# Replacing side chains on a minibinder for a DUF86 protein

The target is a DUF86 domain-containing protein from Pseudonocardiaceae.

Target sequence: MKRATPERLRDILEAANTAAQIRPSSRHEFDADLKAQLALTRLVEIIGEAANHVAPTVQQANSDVPWRAIIGMRHRITHGYFEMDLNALWQVLTVDLPEVLPRIEQILAEISAASAGHRADGRCAQEE

Starting binder: MEMTKRDKKVLKAFLKKYKFLDRKIREAKEKGKKKLAETYEKKLRAETIKLQDAFIESIPEQMQ

This is the structural model for those sequences.
């Protein structure tokens, strides 16, 4: 069964929360922590994969989110399967993701509120 | 985040596979064998994901 867009948005938020929990607080600590680097790279990939499965109509309706950049983040970070661009990873974790996550939360809340309004005998939203 | 003894064992196993697969990828590319190189690259990605997933699971346990 295919995961619906709300579940994909929740996947993004959950992976981002895990990333924030495990990210070292300083760049120096991050540079020395191969375990965190590898885990964080995977979490960014998970976020991009979930974003790729958000319905195209939702992406188009929320074009202020850089969906293609989010979907493609892993390509900025990995250049081999073990070689990581730590500058790119750090930038994604400390700047790019924090900037977009509030909008992802808003989109999820809006879709969830709209679904609650359609549940009974409500009118079908043609642009959903 | 400190590596546990289990983390170190998983990493050592991965690095052994990485050395083998990376060499096979380079050899295939030098010979112009694109499909063979792609096959080894997919295997290396799968092994990398296994390592990364193990670390993702390990870190929350250490923090909680």
């Amino acid at each position: 069964m295919k995961r619906a867009t709300p579940e994909r948005l929740r996947d993004i938020l959950e992976a981002a929360n895990t990333a924030a929990q495990i990210r070292p607080s300083s760049r120096h600590e991050f540079d020395a922590d191969l375990k965190a680097q590898l885990a964080l790279t995977r979490l960014v990939e998970i976020i991009g994969e979930a974003a790729n499965h958000v319905a195209p109509t939702v992406q188009q309706a929320n074009s202020d989110v850089p969906w293609r950049a989010i979907i493609g983040m892993r390509h900025r970070i990995t250049h081999g399967y073990f070689e990581m661009d730590l500058n790119a990873l750090w930038q994604v974790l400390t700047v790019d993701l924090p900037e977009v996550l509030p909008r992802i939360e808003q989109i999820l809340a809006e879709i969830s509120a709209a679904s609650a309004g359609h549940r009974a005998d409500g009118r079908c939203a043609q642009e959903e | 985040m400190e590596m546990t003894k289990r983390d170190k064992k998983v990493l050592k196993a991965f690095l052994k596979k990485y050395k083998f697969l990376d060499r096979k990828i380079r050899e295939a590319k030098e010979k112009g064998k694109k499909k063979l190189a792609e096959t080894y690259e997919k295997k290396l990605r799968a092994e990398t994901i296994k390592l990364q997933d193990a670390f993702i699971e390990s870190i929350p346990e250490q923090m909680q």

However plausible they look, all structures and binding effects here are computed predictions, not measurements.

## Mutant 1: M3F

Met3, in the binder's N-terminal loop, rests against the target's Leu34 and Lys35. The predicted outcome of M3F is an improvement, and this mutant becomes the incumbent, the design to beat.

Phe3 contacts only Lys35, whose long hydrocarbon stem may suit a flat ring. Elsewhere, binder Pro60 meets target Ile22, while binder Arg45 leaves target Tyr81.

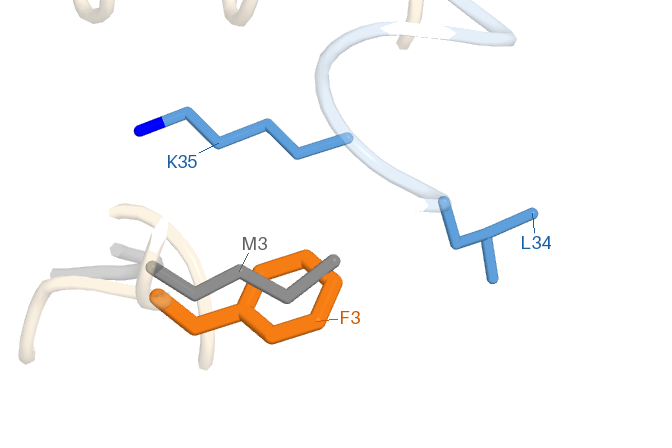
M3F near the target's Leu34 and Lys35, with the old side chain gray, the new one orange and target residues blue. Here and below, any dashes link polar atoms that lie close in one sampled model; the text follows the consensus of the predictions, so the two can differ.

## Mutant 2: F3Y+L44D

The binder's Phe3 leans on target Lys35, and Leu44, in its second helix, on target Tyr81. The computed verdict on F3Y+L44D is a severely impaired binder.

No reliable bound arrangement emerges. A charged aspartate is probably a poor substitute for leucine beside an aromatic ring, but its effect cannot be separated from that of Tyr3's hydroxyl.

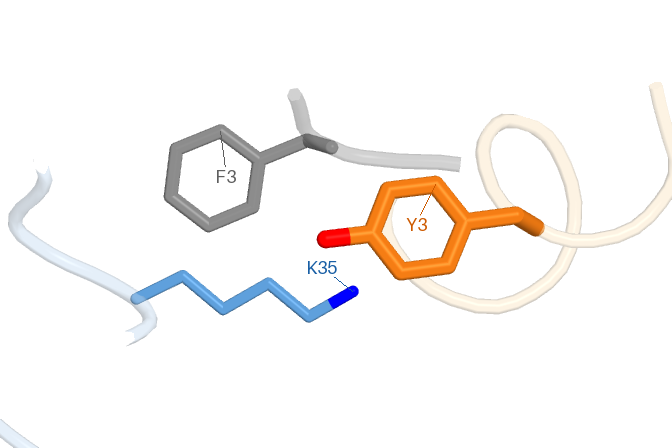
F3Y beside target Lys35, with the mutant overlaid on the earlier design's pose.

## Mutant 3: T48I

Thr48, in the binder's second helix, only grazes target Phe82. Once T48I is made, the binder is expected to grip more loosely than the incumbent does.

The pose shifts, putting Ile48 against the target's Leu38, Ala39 and Arg42. Binder Arg45 loses its salt bridge to target Glu45, and binder Met63 leaves target Ile22. In this background, the new hydrophobic contacts apparently fail to repay the rearrangement.

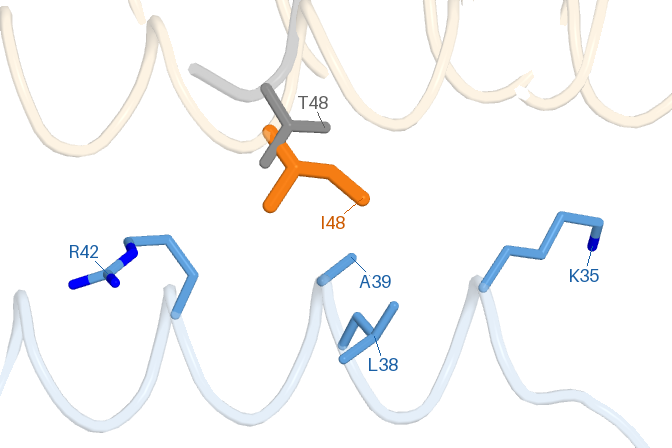
T48I with the target's Lys35, Leu38, Ala39 and Arg42, the old binder overlaid on the new pose.

## Mutant 4: F55E

Phe55, also in the second helix, lies against the target's Lys35 and Leu38. With F55E, predicted binding is far poorer.

The model finds no convincing way to dock this mutant. Although glutamate could in principle pair with lysine, the ring's real job seems to be covering Leu38 and the nonpolar part of Lys35.

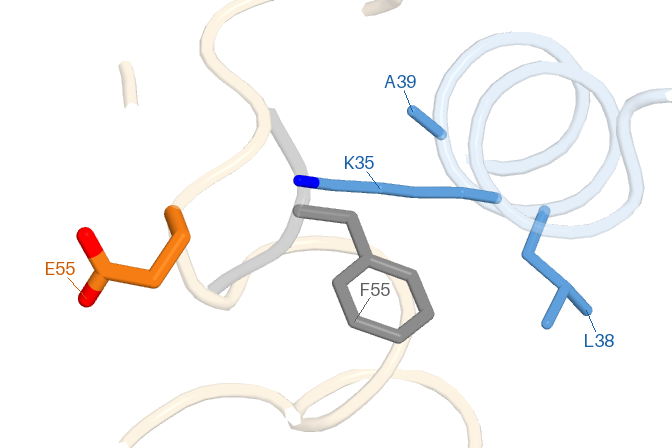
F55E near the target's Lys35, Leu38 and Ala39, with the mutant superposed on the earlier pose.

## Mutant 5: T4P

Thr4, in the binder's N-terminal loop, just brushes target Lys35. For engagement of the target, T4P brings a large predicted loss.

Pro4 makes no lasting contact. Binder Met1 loses its backbone hydrogen bond to target Asp33, and binder Met63 parts from target Gln21. Proline restricts the backbone and may bend the loop unfavorably, though the loss of threonine's hydroxyl could also matter.

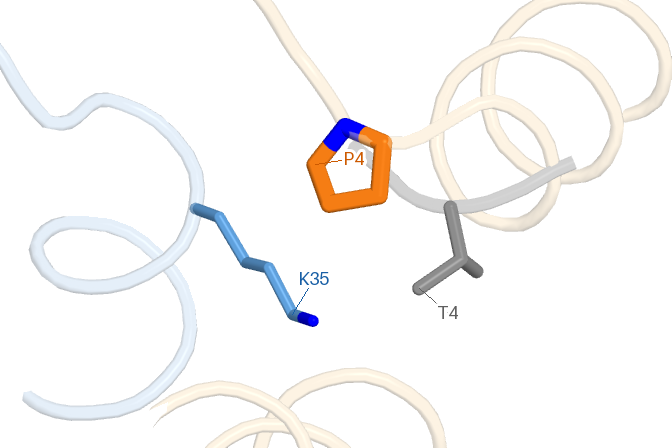
T4P next to the target's Lys35.

## Mutant 6: F3M+Q52E

Binder Phe3 contacts target Lys35. Gln52, in the second helix, nestles against the target's Leu38 and Arg42 and hydrogen-bonds to the Leu38 backbone. The modelled verdict on F3M+Q52E is a much weaker binder.

Met3 scarcely reaches Lys35. Glu52 gains a salt bridge to target Arg74, but loses the hydrogen bond and sits near the like charge of target Glu45. Undoing M3F presumably costs something, and the acid may add to that cost.

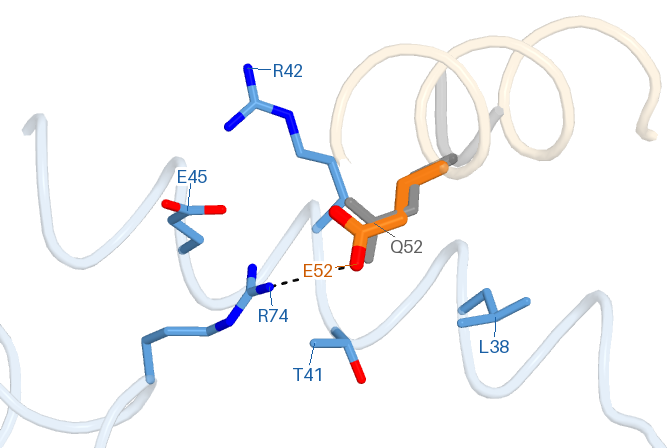
Q52E among the target's Leu38, Thr41, Arg42, Glu45 and Arg74.

## Mutant 7: P60L

Pro60, near the end of the binder's second helix, touches target Ile22. With P60L in place, the binder is predicted to hold on more tightly, so this mutant is the new incumbent.

Leu60 reaches both Thr18 and Ile22 on the target. Binder Phe3 picks up target Leu34, while binder Met63 lets go of Ile22. Leucine probably helps by covering more surface and by restoring the backbone NH that a helix uses.

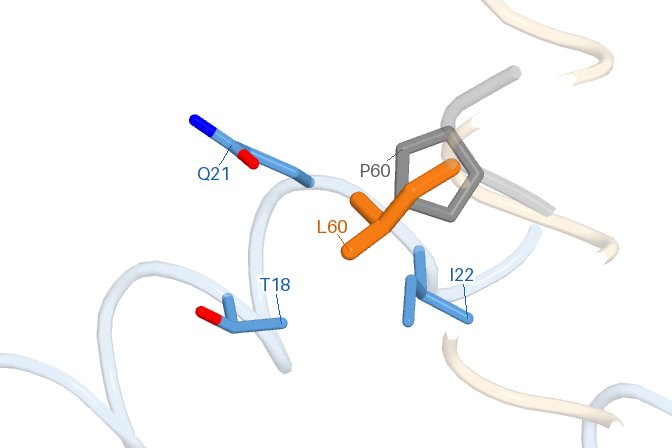
P60L with the target's Thr18, Gln21 and Ile22.

## Mutant 8: K31A

Lys31, in the binder's first helix, has no persistent contact with the target. After K31A, predicted binding is comparable, and the incumbent stays.

Ala31 makes no lasting contact either. Trimming a side chain outside the interface to helix-friendly alanine seems to cost little.

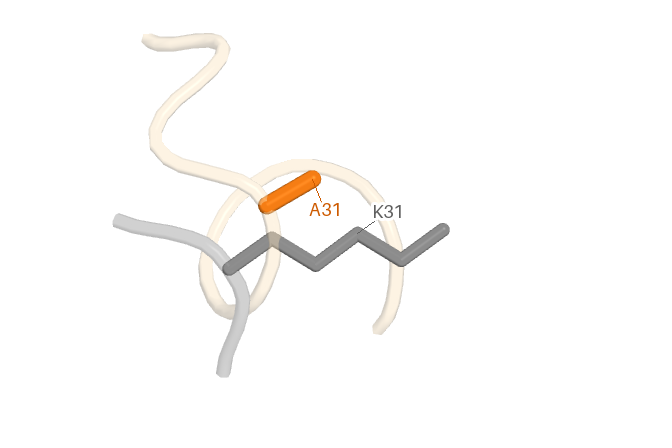
K31A, with no target residue near enough to draw.

## Mutant 9: Q52H

Binder Gln52 lies against the target's Leu38 and Arg42, with a hydrogen bond to the Leu38 backbone. The predicted result of Q52H is a loss.

His52 keeps both neighbors but not the hydrogen bond. A rigid ring probably cannot position its polar atoms as glutamine's flexible amide does. Glu52 lacked the same bond, so glutamine's fit may matter in both cases.

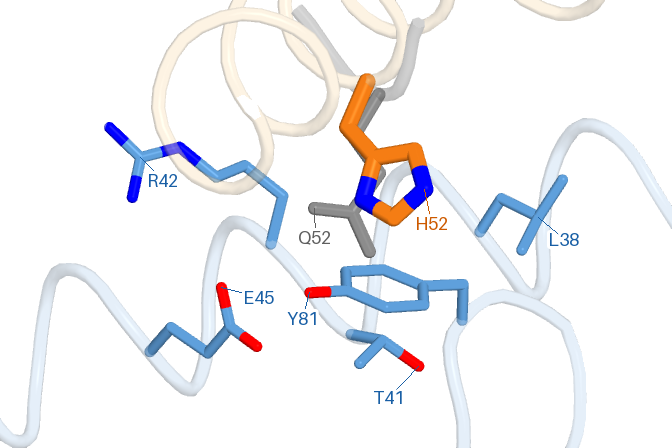
Q52H surrounded by the target's Leu38, Thr41, Arg42, Glu45 and Tyr81.

## Mutant 10: L11Y+T48I

Leu11, in the binder's first helix, lightly touches target Phe82, and binder Thr48 now rests on target Tyr81. The computed verdict on L11Y+T48I is an improved binder, which takes over as the incumbent.

Tyr11 meets target Leu34, and Ile48 sits against both Tyr81 and Phe82. Binder Tyr18 switches from Tyr81 to Phe82, and binder Glu41 gains contact with Tyr81, including a hydrogen bond.

T48I was unfavorable in mutant 3, where it faced a different patch. Here its nonpolar side chain plausibly suits the aromatic pair. Tyr11 or the inherited Leu60 may enable that fit, but neither new replacement can be credited alone.

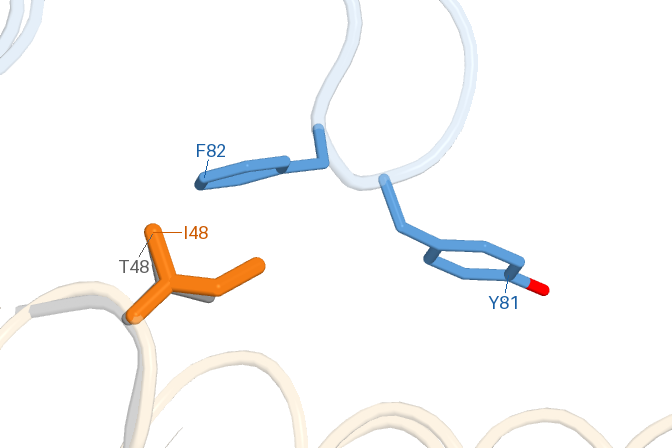
T48I beside the target's Tyr81 and Phe82.

## Mutant 11: Q62M

Gln62, near the binder's C-terminus, hydrogen-bonds to target Lys35. Once Q62M is made, the modelled grip is about as tight as before, so Gln62 stays.

Met62 only skims Lys35. The lost bond seems dispensable, perhaps because water competes for it at the edge of the interface.

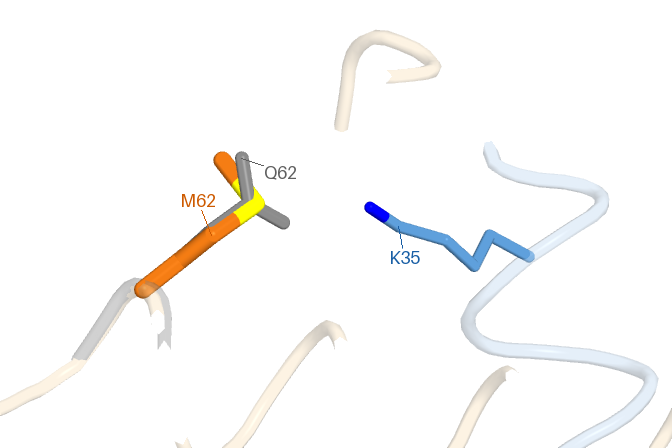
Q62M near the target's Lys35.

## Mutant 12: R45E

Arg45, in the binder's second helix, forms a salt bridge with target Glu45 but sits near the positive charges of target Arg42 and Arg74. With R45E, binding is expected to be similar, and the incumbent is kept.

The new glutamate finds no stable partner. Attraction and repulsion disappear together, and they may have roughly cancelled.

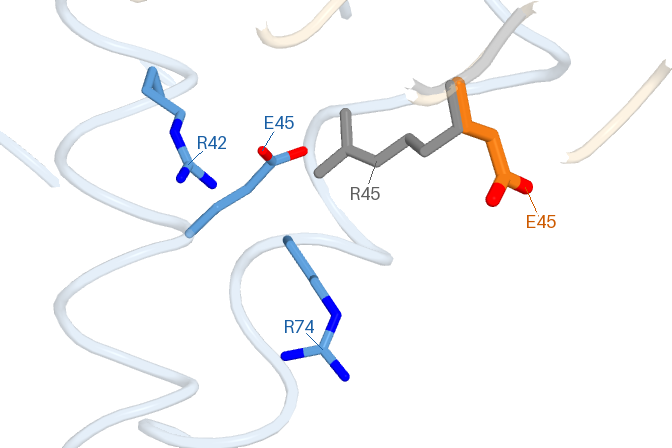
The binder's R45E replacement with the target's Arg42, Glu45 and Arg74.

## Mutant 13: K29V

Lys29, in the binder's first helix, hydrogen-bonds to target Tyr81. K29V makes no real difference to predicted engagement and is not carried forward.

Val29 cannot form that bond and has no sustained target contact. With other binder residues surrounding Tyr81, a bond from a flexible lysine probably adds little.

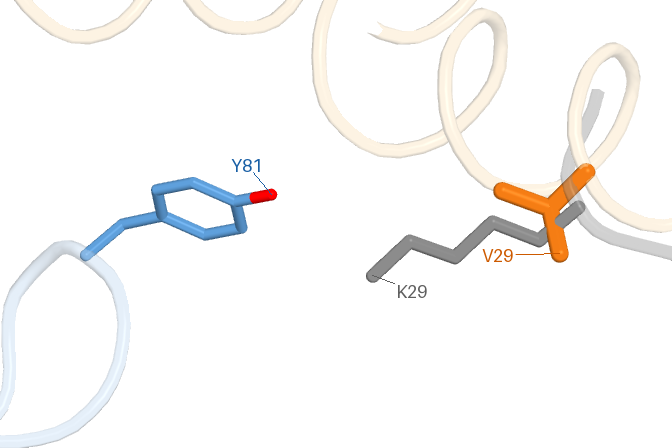
K29V and the target's Tyr81.

## Mutant 14: E2Y

Glu2, in the binder's N-terminal loop, hydrogen-bonds through its backbone to target Lys35. The computed verdict on E2Y is an equivalent binder, leaving the incumbent in place.

Tyr2 makes the same bond. Because the contact uses the main chain, the side chain's identity likely matters little.

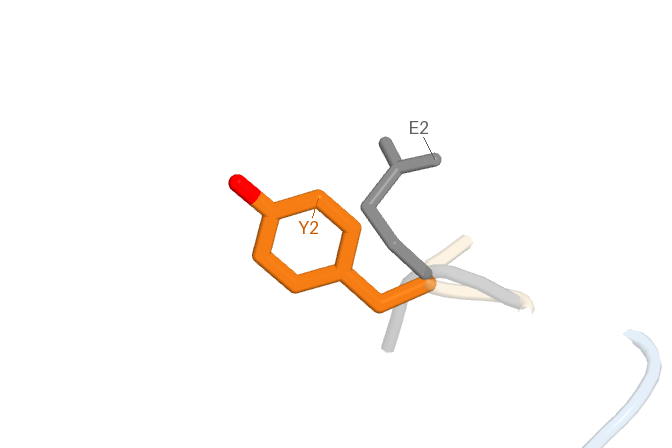
E2Y, with no target residue within drawing range.

## Mutant 15: E2Y+L44I

Binder Glu2 has its backbone bond to target Lys35, and binder Leu44 rests on target Tyr81. With E2Y+L44I, the binder is predicted to hold about as firmly as the incumbent, and neither replacement is kept.

Tyr2 preserves the bond, Ile44 still contacts Tyr81, and binder Ser58 settles against Lys35. Since E2Y alone was neutral, isoleucine appears to be an adequate stand-in for leucine, offering similar nonpolar bulk.

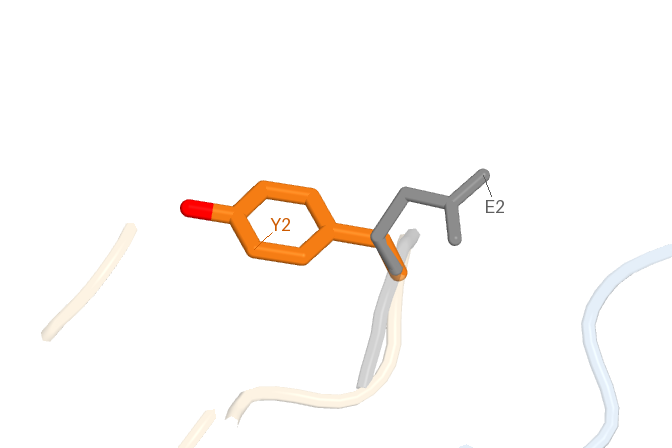
The E2Y replacement in this mutant, with no target residue close enough to show.

## Mutant 16: T4V+Q52D

Binder Thr4 grazes target Lys35. Binder Gln52 lies against the target's Leu38 and Arg42, though without its earlier hydrogen bond in the current incumbent. After T4V+Q52D, binding is predicted to be much poorer.

The binder docks differently. Val4 has no dependable contact, while Asp52 forms a salt bridge with Arg42 but leaves Leu38. Aspartate may be too short and too charged to fill glutamine's place. Valine, like proline before it, removes the Thr4 hydroxyl, so either replacement could be responsible.

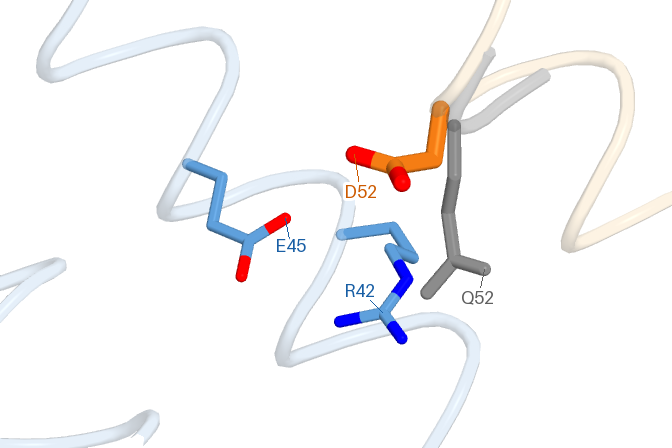
Q52D with the target's Arg42 and Glu45, the old binder superposed on the new pose.

## What the target wants from a binder

The best design overall is mutant 10, carrying M3F+L11Y+T48I+P60L. It has a confidently modelled interface and is predicted to bind far better than the starting design.

Final binder: MEFTKRDKKVYKAFLKKYKFLDRKIREAKEKGKKKLAETYEKKLRAEIIKLQDAFIESILEQMQ

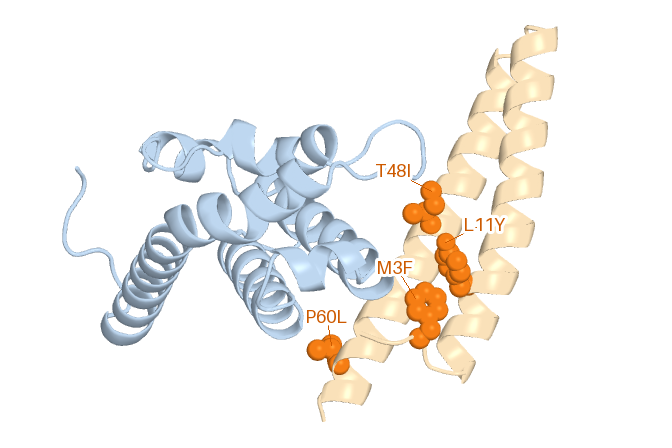
The final complex, with the target pale blue, the binder pale orange and side chains that differ from the start as orange spheres.

The predictions favor nonpolar cover over three parts of the target. Around its Leu34, Lys35 and Leu38, the binder uses the aromatic rings of Phe3, Tyr11 and Phe55. Its Thr18 and Ile22 suit leucine over proline at binder position 60, with Ile59 also covering Ile22. Its Tyr81 and Phe82 are enclosed by the binder's Phe14, Tyr18, Leu44, Ile48 and Leu51. Position 44 accepts isoleucine too, whereas Ile48 appears only in a favorable design that also has Tyr11 and Leu60.

Among polar residues, the models favor keeping neutral Gln52 and the loop's Thr4. The salt bridges from binder Asp7 to target Lys35 and from binder Asp53 to target Arg42 are present in both the starting and final designs, though untested. Binder positions 2, 29, 31, 45 and 62 tolerate the replacements tried.

The predictions argue against glutamate at binder position 55, histidine at 52 and proline at 4. Acids at 44 and 52 are also suspect, although they were tried only alongside other replacements. In these models, a new salt bridge is no guarantee of a better binder, and hydrophobic cover is usually worth preserving.